# Fitting a minibinder to a Xanthomonas CN hydrolase domain

One arginine stands out at the edge of a largely hydrophobic patch on our target, a CN hydrolase domain-containing protein from Xanthomonas arboricola. A 67-residue minibinder meets this patch with a helix and a pair of strands.

Target sequence: MKLTAAQILSTPGQIEENISKHLDVIRLAASRGADVLVFPELSLTGYEPELAQALAVQPADQRFDQFQLASDRHGMLIAVGVPTKGAKGTEISMLCFQPGQKRTSYSKCQPPVKLIQP

Starting binder: QIEIIFDEKLSPESKKEFKKTIKFALELALSLGDDGNVELEIIVDGKIVTVKLKMSVEKFLKLLDKQ

The predicted pose of the binder on its target:
Amino acid sequence: MKLTAAQILSTPGQIEENISKHLDVIRLAASRGADVLVFPELSLTGYEPELAQALAVQPADQRFDQFQLASDRHGMLIAVGVPTKGAKGTEISMLCFQPGQKRTSYSKCQPPVKLIQP
Amino acid sequence: QIEIIFDEKLSPESKKEFKKTIKFALELALSLGDDGNVELEIIVDGKIVTVKLKMSVEKFLKLLDKQ
């Protein structure tokens, strides 16, 4: 498995611009044969903790359909960081896109499907 | 001992944030059932750094937590 971790320079608050930056990095990682690509927490909004509630999106936000298309196209798991609206308020989430699957959302206190055991 | 090579221009805050990203990526790999044959690649500001783990992902995660 080839696992890629990416750092990008996000423009604070500019989700659509940041999507374009993510797509550029996704193409680079795909060209190098990545199986999994992970972006930092809050990568879609920039690190704006004071504005996270105002910037929070629904996990199903249609602007992110582009990441599902990229996941399907390249056969790559893509994880991006964004504040989301949750039942108990704003969450710092990772949205995960897998080929041929519905996106999943993981908050900071709820890791991926199986936990690493101590 | 494993060292992660960062661009020296990265601020301490950026290095700390990127360490969290690497930790999440490794935890995700373990949750997907890949326990020992992971090639890590790092993309920072368009630059590519390839890291080949010489130890298990679990051991590497413990070392990251101690730094």

That arginine is target Arg32. Beside it, the binder's first strand pairs with the target's opening strand, while the binder's helix lies across target Leu3, Val38 and Met94. All structures and outcomes here are model predictions, untested by experiment. Each round makes swaps in the best binder so far, called the reference.

1. What does Leu30→Ile do? Leu30, in the binder's helix, has no lasting contact with the target. Predicted binding is essentially unchanged, so the reference stays. Isoleucine makes no lasting contact either, which probably explains the indifference.

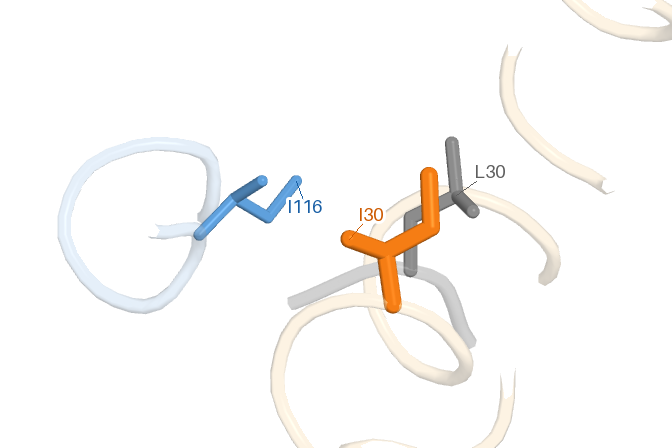
Leu30→Ile with target Ile116, showing the old side chain in gray, the new one in orange and the target's residues in blue. Throughout, dashed lines are the polar contacts of just the one model drawn; the text counts only contacts that most of the models share.

2. How does Glu41→Ser fare? On the binder's first strand, Glu41 forms salt bridges with target Lys2 and Arg32. The variant is about as likely to bind, by the model, and is not kept. Serine gives up the bridges but retains the backbone hydrogen bonds to target Leu3 and Ala5 and touches target Thr4. Binder Glu39 now meets target Lys2, perhaps compensating.

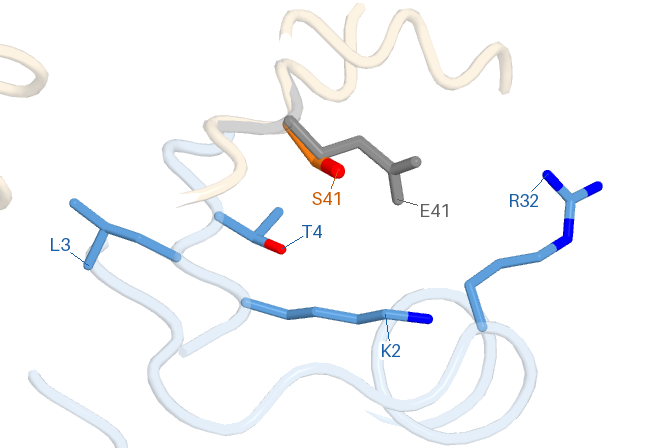
Glu41→Ser with target Lys2, Leu3, Thr4 and Arg32.

3. What follows from two charge reversals, Glu3→Lys and Glu27→Arg? Neither glutamate, one near the binder's start and one in its helix, touches the target consistently. The result is expected to be a stronger binder and becomes the reference. The new side chains make no steady contact either. Binder Glu39 gains target Lys2, but it also did so in round 2, so the contacts leave this gain unexplained.

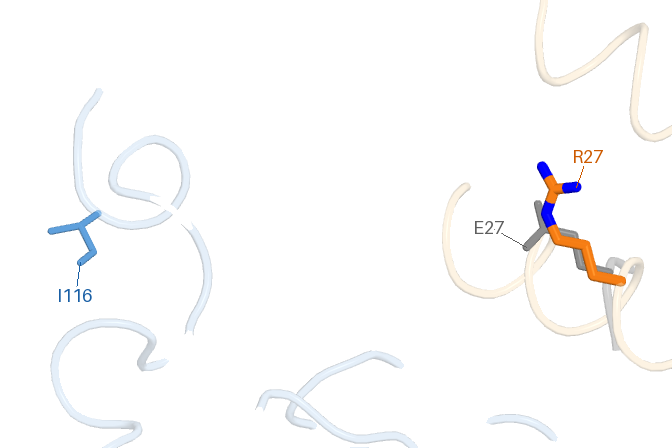
Glu27→Arg with target Ile116.

4. What about Glu17→Lys, Phe24→Met and Leu40→Ile together? In the helix, Glu17 sits near the like-charged target Glu41, and Phe24 rests on target Val38 and Met94; on the strand, Leu40 covers target Leu3. This design is less likely to bind, by the model, and is dropped. Lys17 reaches target Tyr47 and Met24 keeps both partners, but Ile40 only grazes target Leu3, which binder Ala25 also leaves. Looser packing there may be the cost.

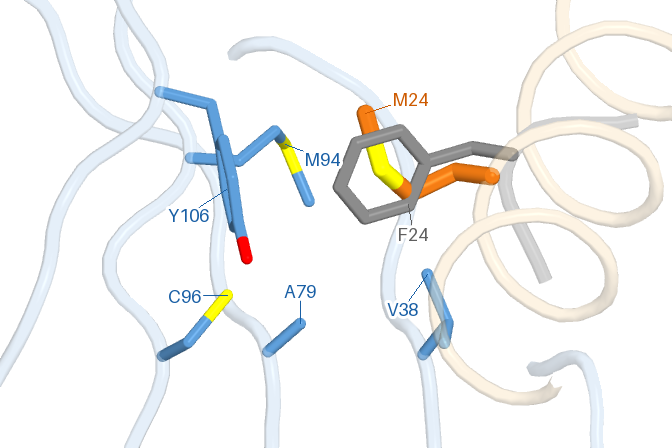
Phe24→Met with target Val38, Ala79, Met94, Cys96 and Tyr106.

5. What happens with Ile22→Gln? This helix residue just brushes target Ala5. The swap is expected to give a weaker binder, and the reference stands. Glutamine hydrogen-bonds to the backbone of target Ala6 and meets target Pro40, but the binder shifts, and its Thr21 loses target Val38. Satisfying the polar group may pull the helix out of place.

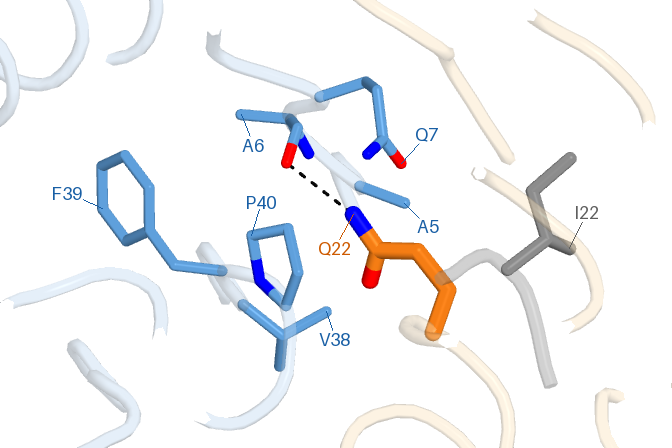
Ile22→Gln, with the old binder laid onto the new pose, beside target Ala5, Ala6, Gln7 and Pro40.

6. How do Ser14→Asp and Glu17→Val compare with the reference? Early in the helix, Ser14 skims target Gln7, and Glu17 lies near target Glu41. The model finds binding about equally likely, so neither is kept. Both new residues make only glancing contact, Asp14 with target Gln7 and Val17 with target Pro40. Removing the repulsion is apparently not enough in this pairing.

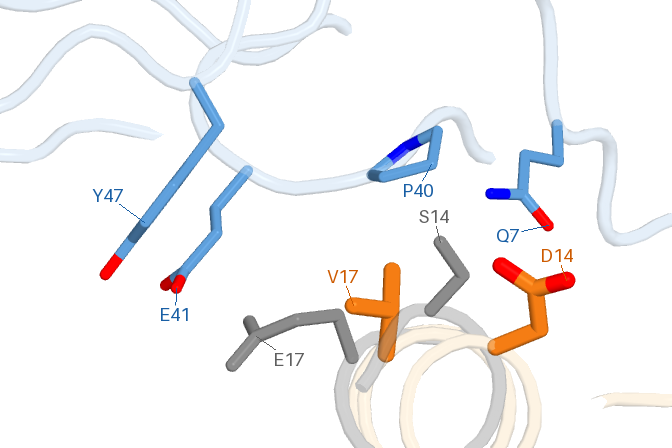
Glu17→Val and Ser14→Asp with target Gln7, Pro40, Glu41 and Tyr47.

7. Does Leu10→Met change anything? Leu10 sits in a binder loop, scarcely touching target Gln7. Expected binding strength holds level, and the reference stays. Methionine is just as peripheral, so it probably has little to add.

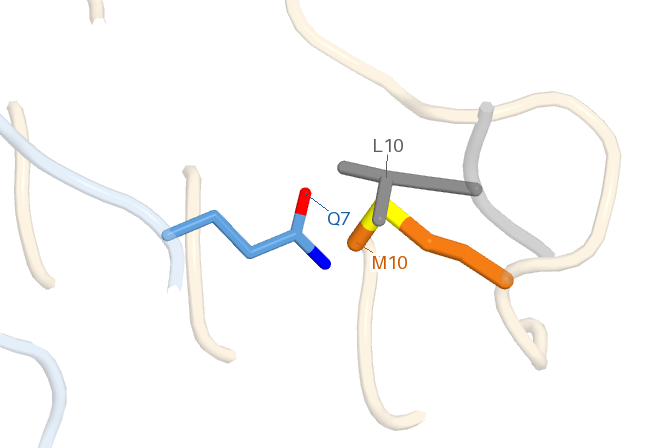
Leu10→Met with target Gln7.

8. What comes of Val38→Ile and Ile42→Thr? Both lie on the pairing strand, Val38 against target Leu3 and Ile42 faintly touching target Ala5. By the model, this design is more likely to bind, and both swaps carry forward. Ile38 spans target Met1 and Leu3, while Thr42 remains marginal. The extra hydrophobic reach is a plausible cause, though neither swap is tried alone.

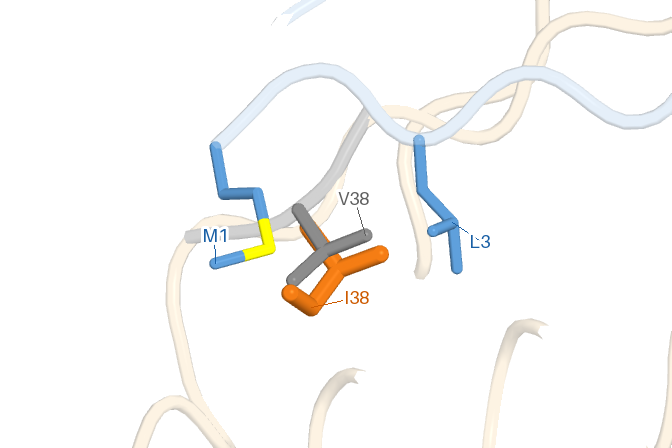
Val38→Ile with target Met1 and Leu3.

9. And Asp34→Tyr? From the loop after the binder's helix, Asp34 leans on target Met1. The variant is expected to be a stronger binder and takes over as the reference. Tyrosine keeps that partner, although binder Leu32 loses it. An aromatic ring likely suits methionine's greasy side chain better than a carboxylate does.

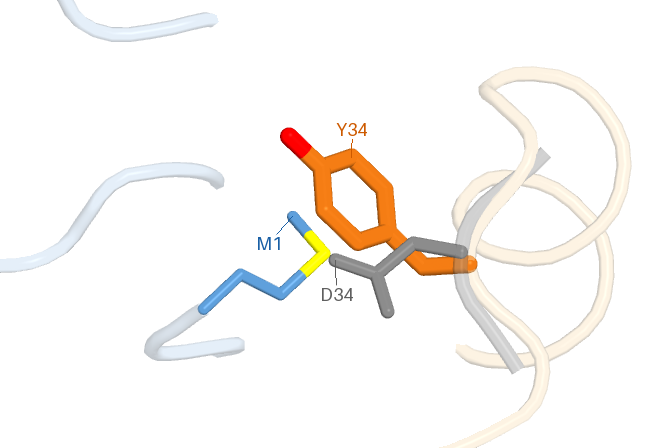
Asp34→Tyr with target Met1.

10. Where do Leu28→Ser and Ile48→Val lead? Binder Leu28 lies against target Leu77, and Ile48, on the second strand, contacts target Leu28 and Arg32. The design is far less likely to bind, by the model, and is discarded. Val48 retains both partners, but Ser28 hardly reaches target Leu77 and the pose shifts. Losing a hydrophobic anchor on the helix is the likelier explanation.

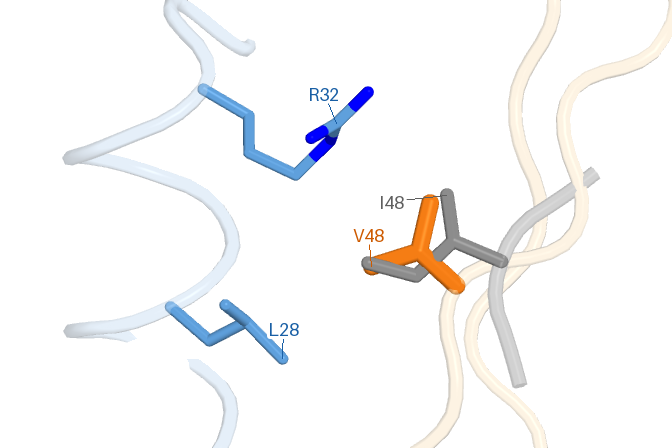
Ile48→Val with target Leu28 and Arg32.

11. What is the effect of Phe18→Val with Ile48→Leu? Phe18 stretches from the helix across target Ala5, Ala6 and Gln7, while Ile48 touches target Leu28 and Arg32. A much weaker binder is expected, so the reference remains. Val18 holds only target Gln7, and Leu48 only target Arg32. Thinner hydrophobic packing at either place could be responsible.

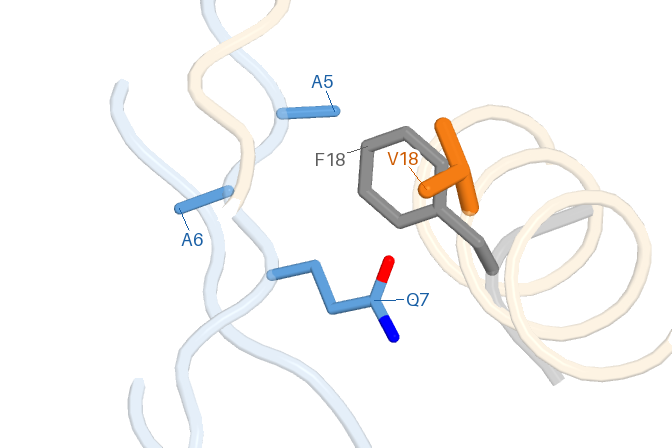
Phe18→Val with target Ala5, Ala6 and Gln7.

12. How do Glu17→Gln, Phe18→Leu and Ala29→Leu play out? Along the helix, Glu17 neighbors target Glu41, Phe18 covers target Ala5 through Gln7, and Ala29 lightly touches target Met1 and Leu3. The trio is more likely to bind, by the model, and becomes the reference. Gln17 settles on target Pro40, Leu18 on target Ala5 and Leu29 on target Met1, which binder Ile38 releases. Binder Ser14 gains hydrogen bonds to target Gln7. Less repulsion and a better-seated helix may both contribute.

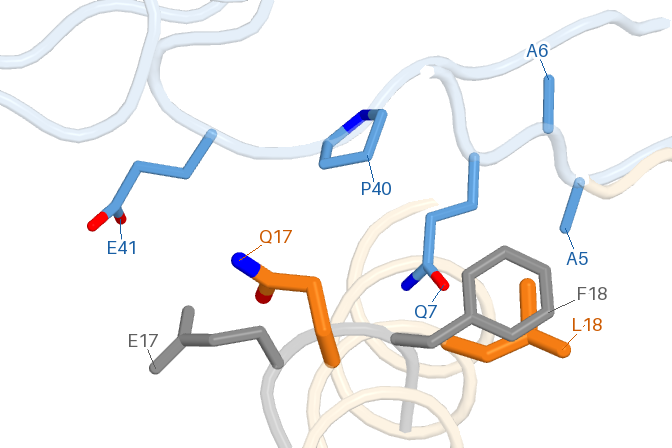
Phe18→Leu and Glu17→Gln with target Ala5, Ala6, Gln7, Pro40 and Glu41.

13. What do Gln17→Leu and Ile22→Asn bring? Gln17 rests on target Pro40, and Ile22 now sits against target Ala5. This version is expected to be a weaker binder and is set aside. Leu17 keeps its partner, but Asn22 barely reaches target Ala5, and binder Leu18 loses it. As in round 5, a polar residue at position 22 seems a poor match.

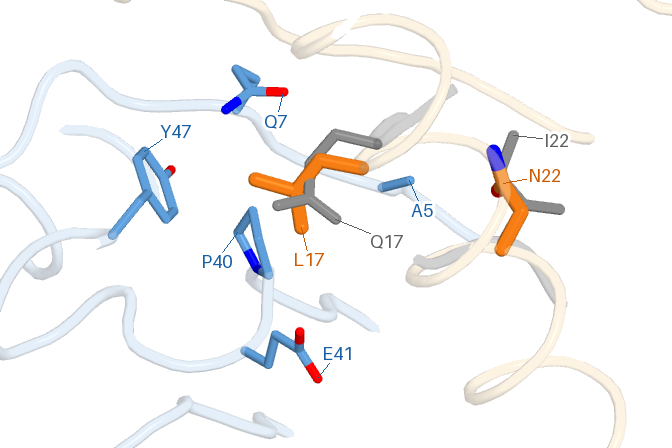
Gln17→Leu and Ile22→Asn with target Ala5, Gln7, Pro40, Glu41 and Tyr47.

14. What happens with Leu40→Gly and Glu41→Gly? These strand neighbors supply packing against target Leu3 and salt bridges to target Lys2 and Arg32. The model makes binding much less likely, and neither swap stays. The backbone hydrogen bonds survive, but the side-chain contacts largely vanish. Since serine was tolerated at position 41, the lost leucine or the floppiness of consecutive glycines probably matters more than the bridges.

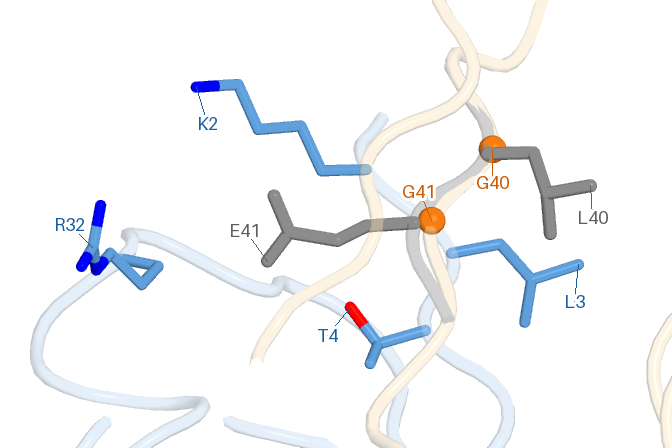
Glu41→Gly and Leu40→Gly with target Lys2, Leu3, Thr4 and Arg32.

15. How about Ser14→Lys and Leu32→Ser? At opposite ends of the helix, Ser14 hydrogen-bonds to target Gln7, and Leu32 brushes target Leu77, Gln98 and Tyr106. The variant is expected to bind about as well, leaving the reference in place. Lys14 keeps the bond from its backbone and lies against target Gln7, while Ser32 loses touch. Both positions appear forgiving.

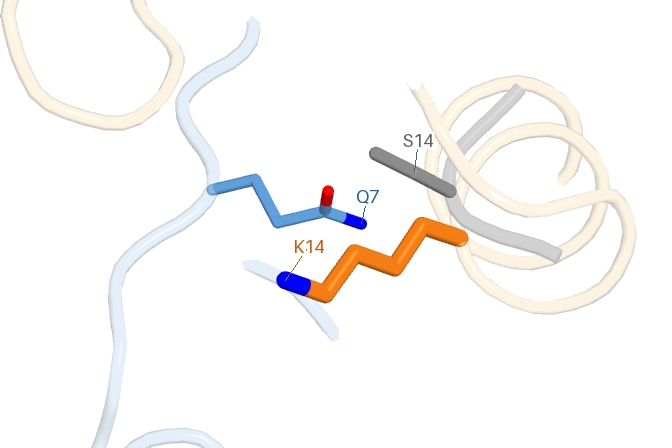
Ser14→Lys with target Gln7.

16. What results from Leu26→Asp and Tyr34→Trp? Leu26 in the helix presses on target Leu3, and Tyr34 on target Met1. The design is expected to be a far weaker binder and is not adopted. Tryptophan still meets target Met1, but aspartate makes no steady contact. Putting a charge where hydrophobic packing was is the likelier cause, though the bulkier ring may contribute.

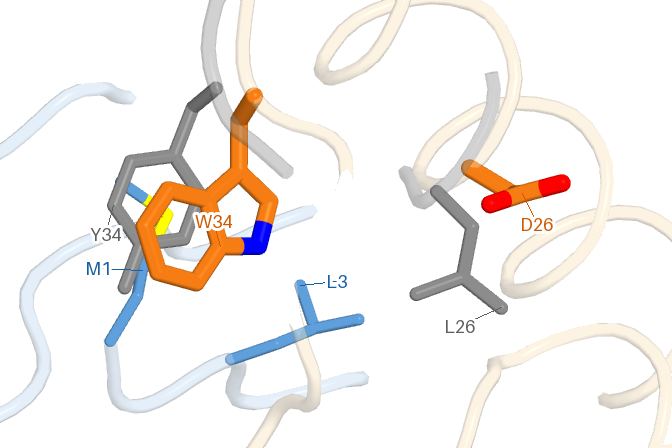
Tyr34→Trp and Leu26→Asp with target Met1 and Leu3.

17. How do Tyr34→His, Glu39→Ser and Ile48→Leu fare? Tyr34 touches target Met1, Glu39 pairs its backbone with target Met1 and Leu3, and Ile48 contacts target Leu28 and Arg32. By the model, this design is less likely to bind, so the reference holds. His34 and Ser39 preserve those contacts, but Leu48 again misses target Leu28, and binder Leu28 slips off target Leu77. Isoleucine's shape may suit position 48 better, although no variant isolates it.

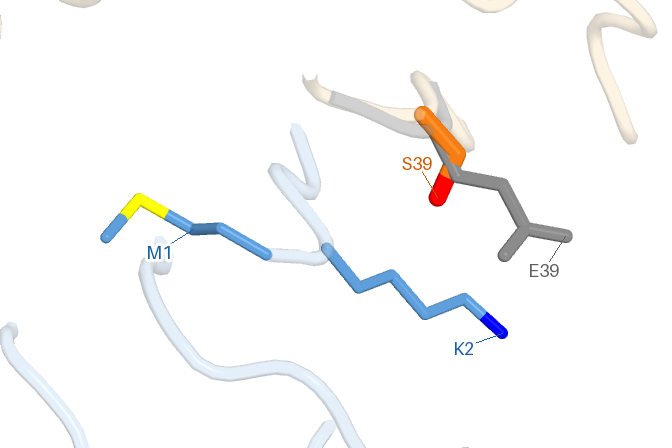
Glu39→Ser with target Met1 and Lys2.

The best design is the one from round 12, which also carries the swaps from rounds 3, 8 and 9. It is expected to be a much stronger binder than the starting design, and its interface is predicted with confidence.

Final binder: QIKIIFDEKLSPESKKQLKKTIKFALRLLLSLGYDGNIELETIVDGKIVTVKLKMSVEKFLKLLDKQ

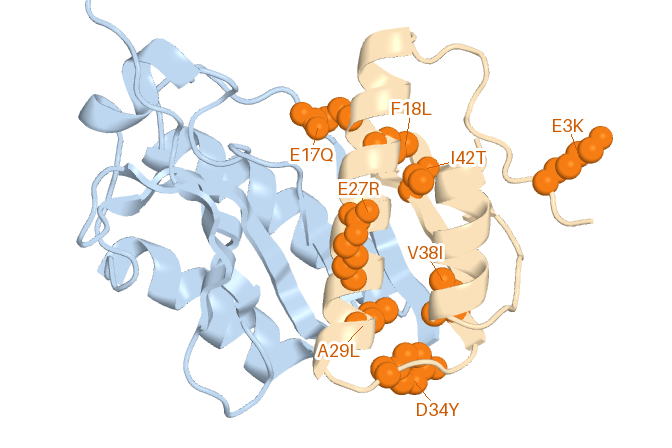
The final complex, with the target in pale blue, the binder in pale orange and the side chains that differ from the start as orange spheres.

What does this target want? The predictions favor a binder strand that pairs, through positions 37, 39, 41, 43 and 45, with the backbone from target Met1 to Gln7, surrounded by hydrophobic packing. That means an aromatic at binder position 34 against target Met1, and leucines at 26 and 40 against target Leu3. The best design also places binder Leu29 on target Met1, Leu18 and Ile22 on target Ala5, Phe24 on target Val38 and Met94, and Leu28 on target Leu77. Binder Ile43 and Ile48 cover the helix bearing target Leu28 and Arg32.

The predictions are more relaxed about binder positions 10, 14, 30 and 32, and about the salt bridges at 41. They disfavor a polar residue at 22 and, on the evidence of combined swaps, polar residues at 26 or 28, valine at 18, leucine at 48 and consecutive glycines in the pairing strand.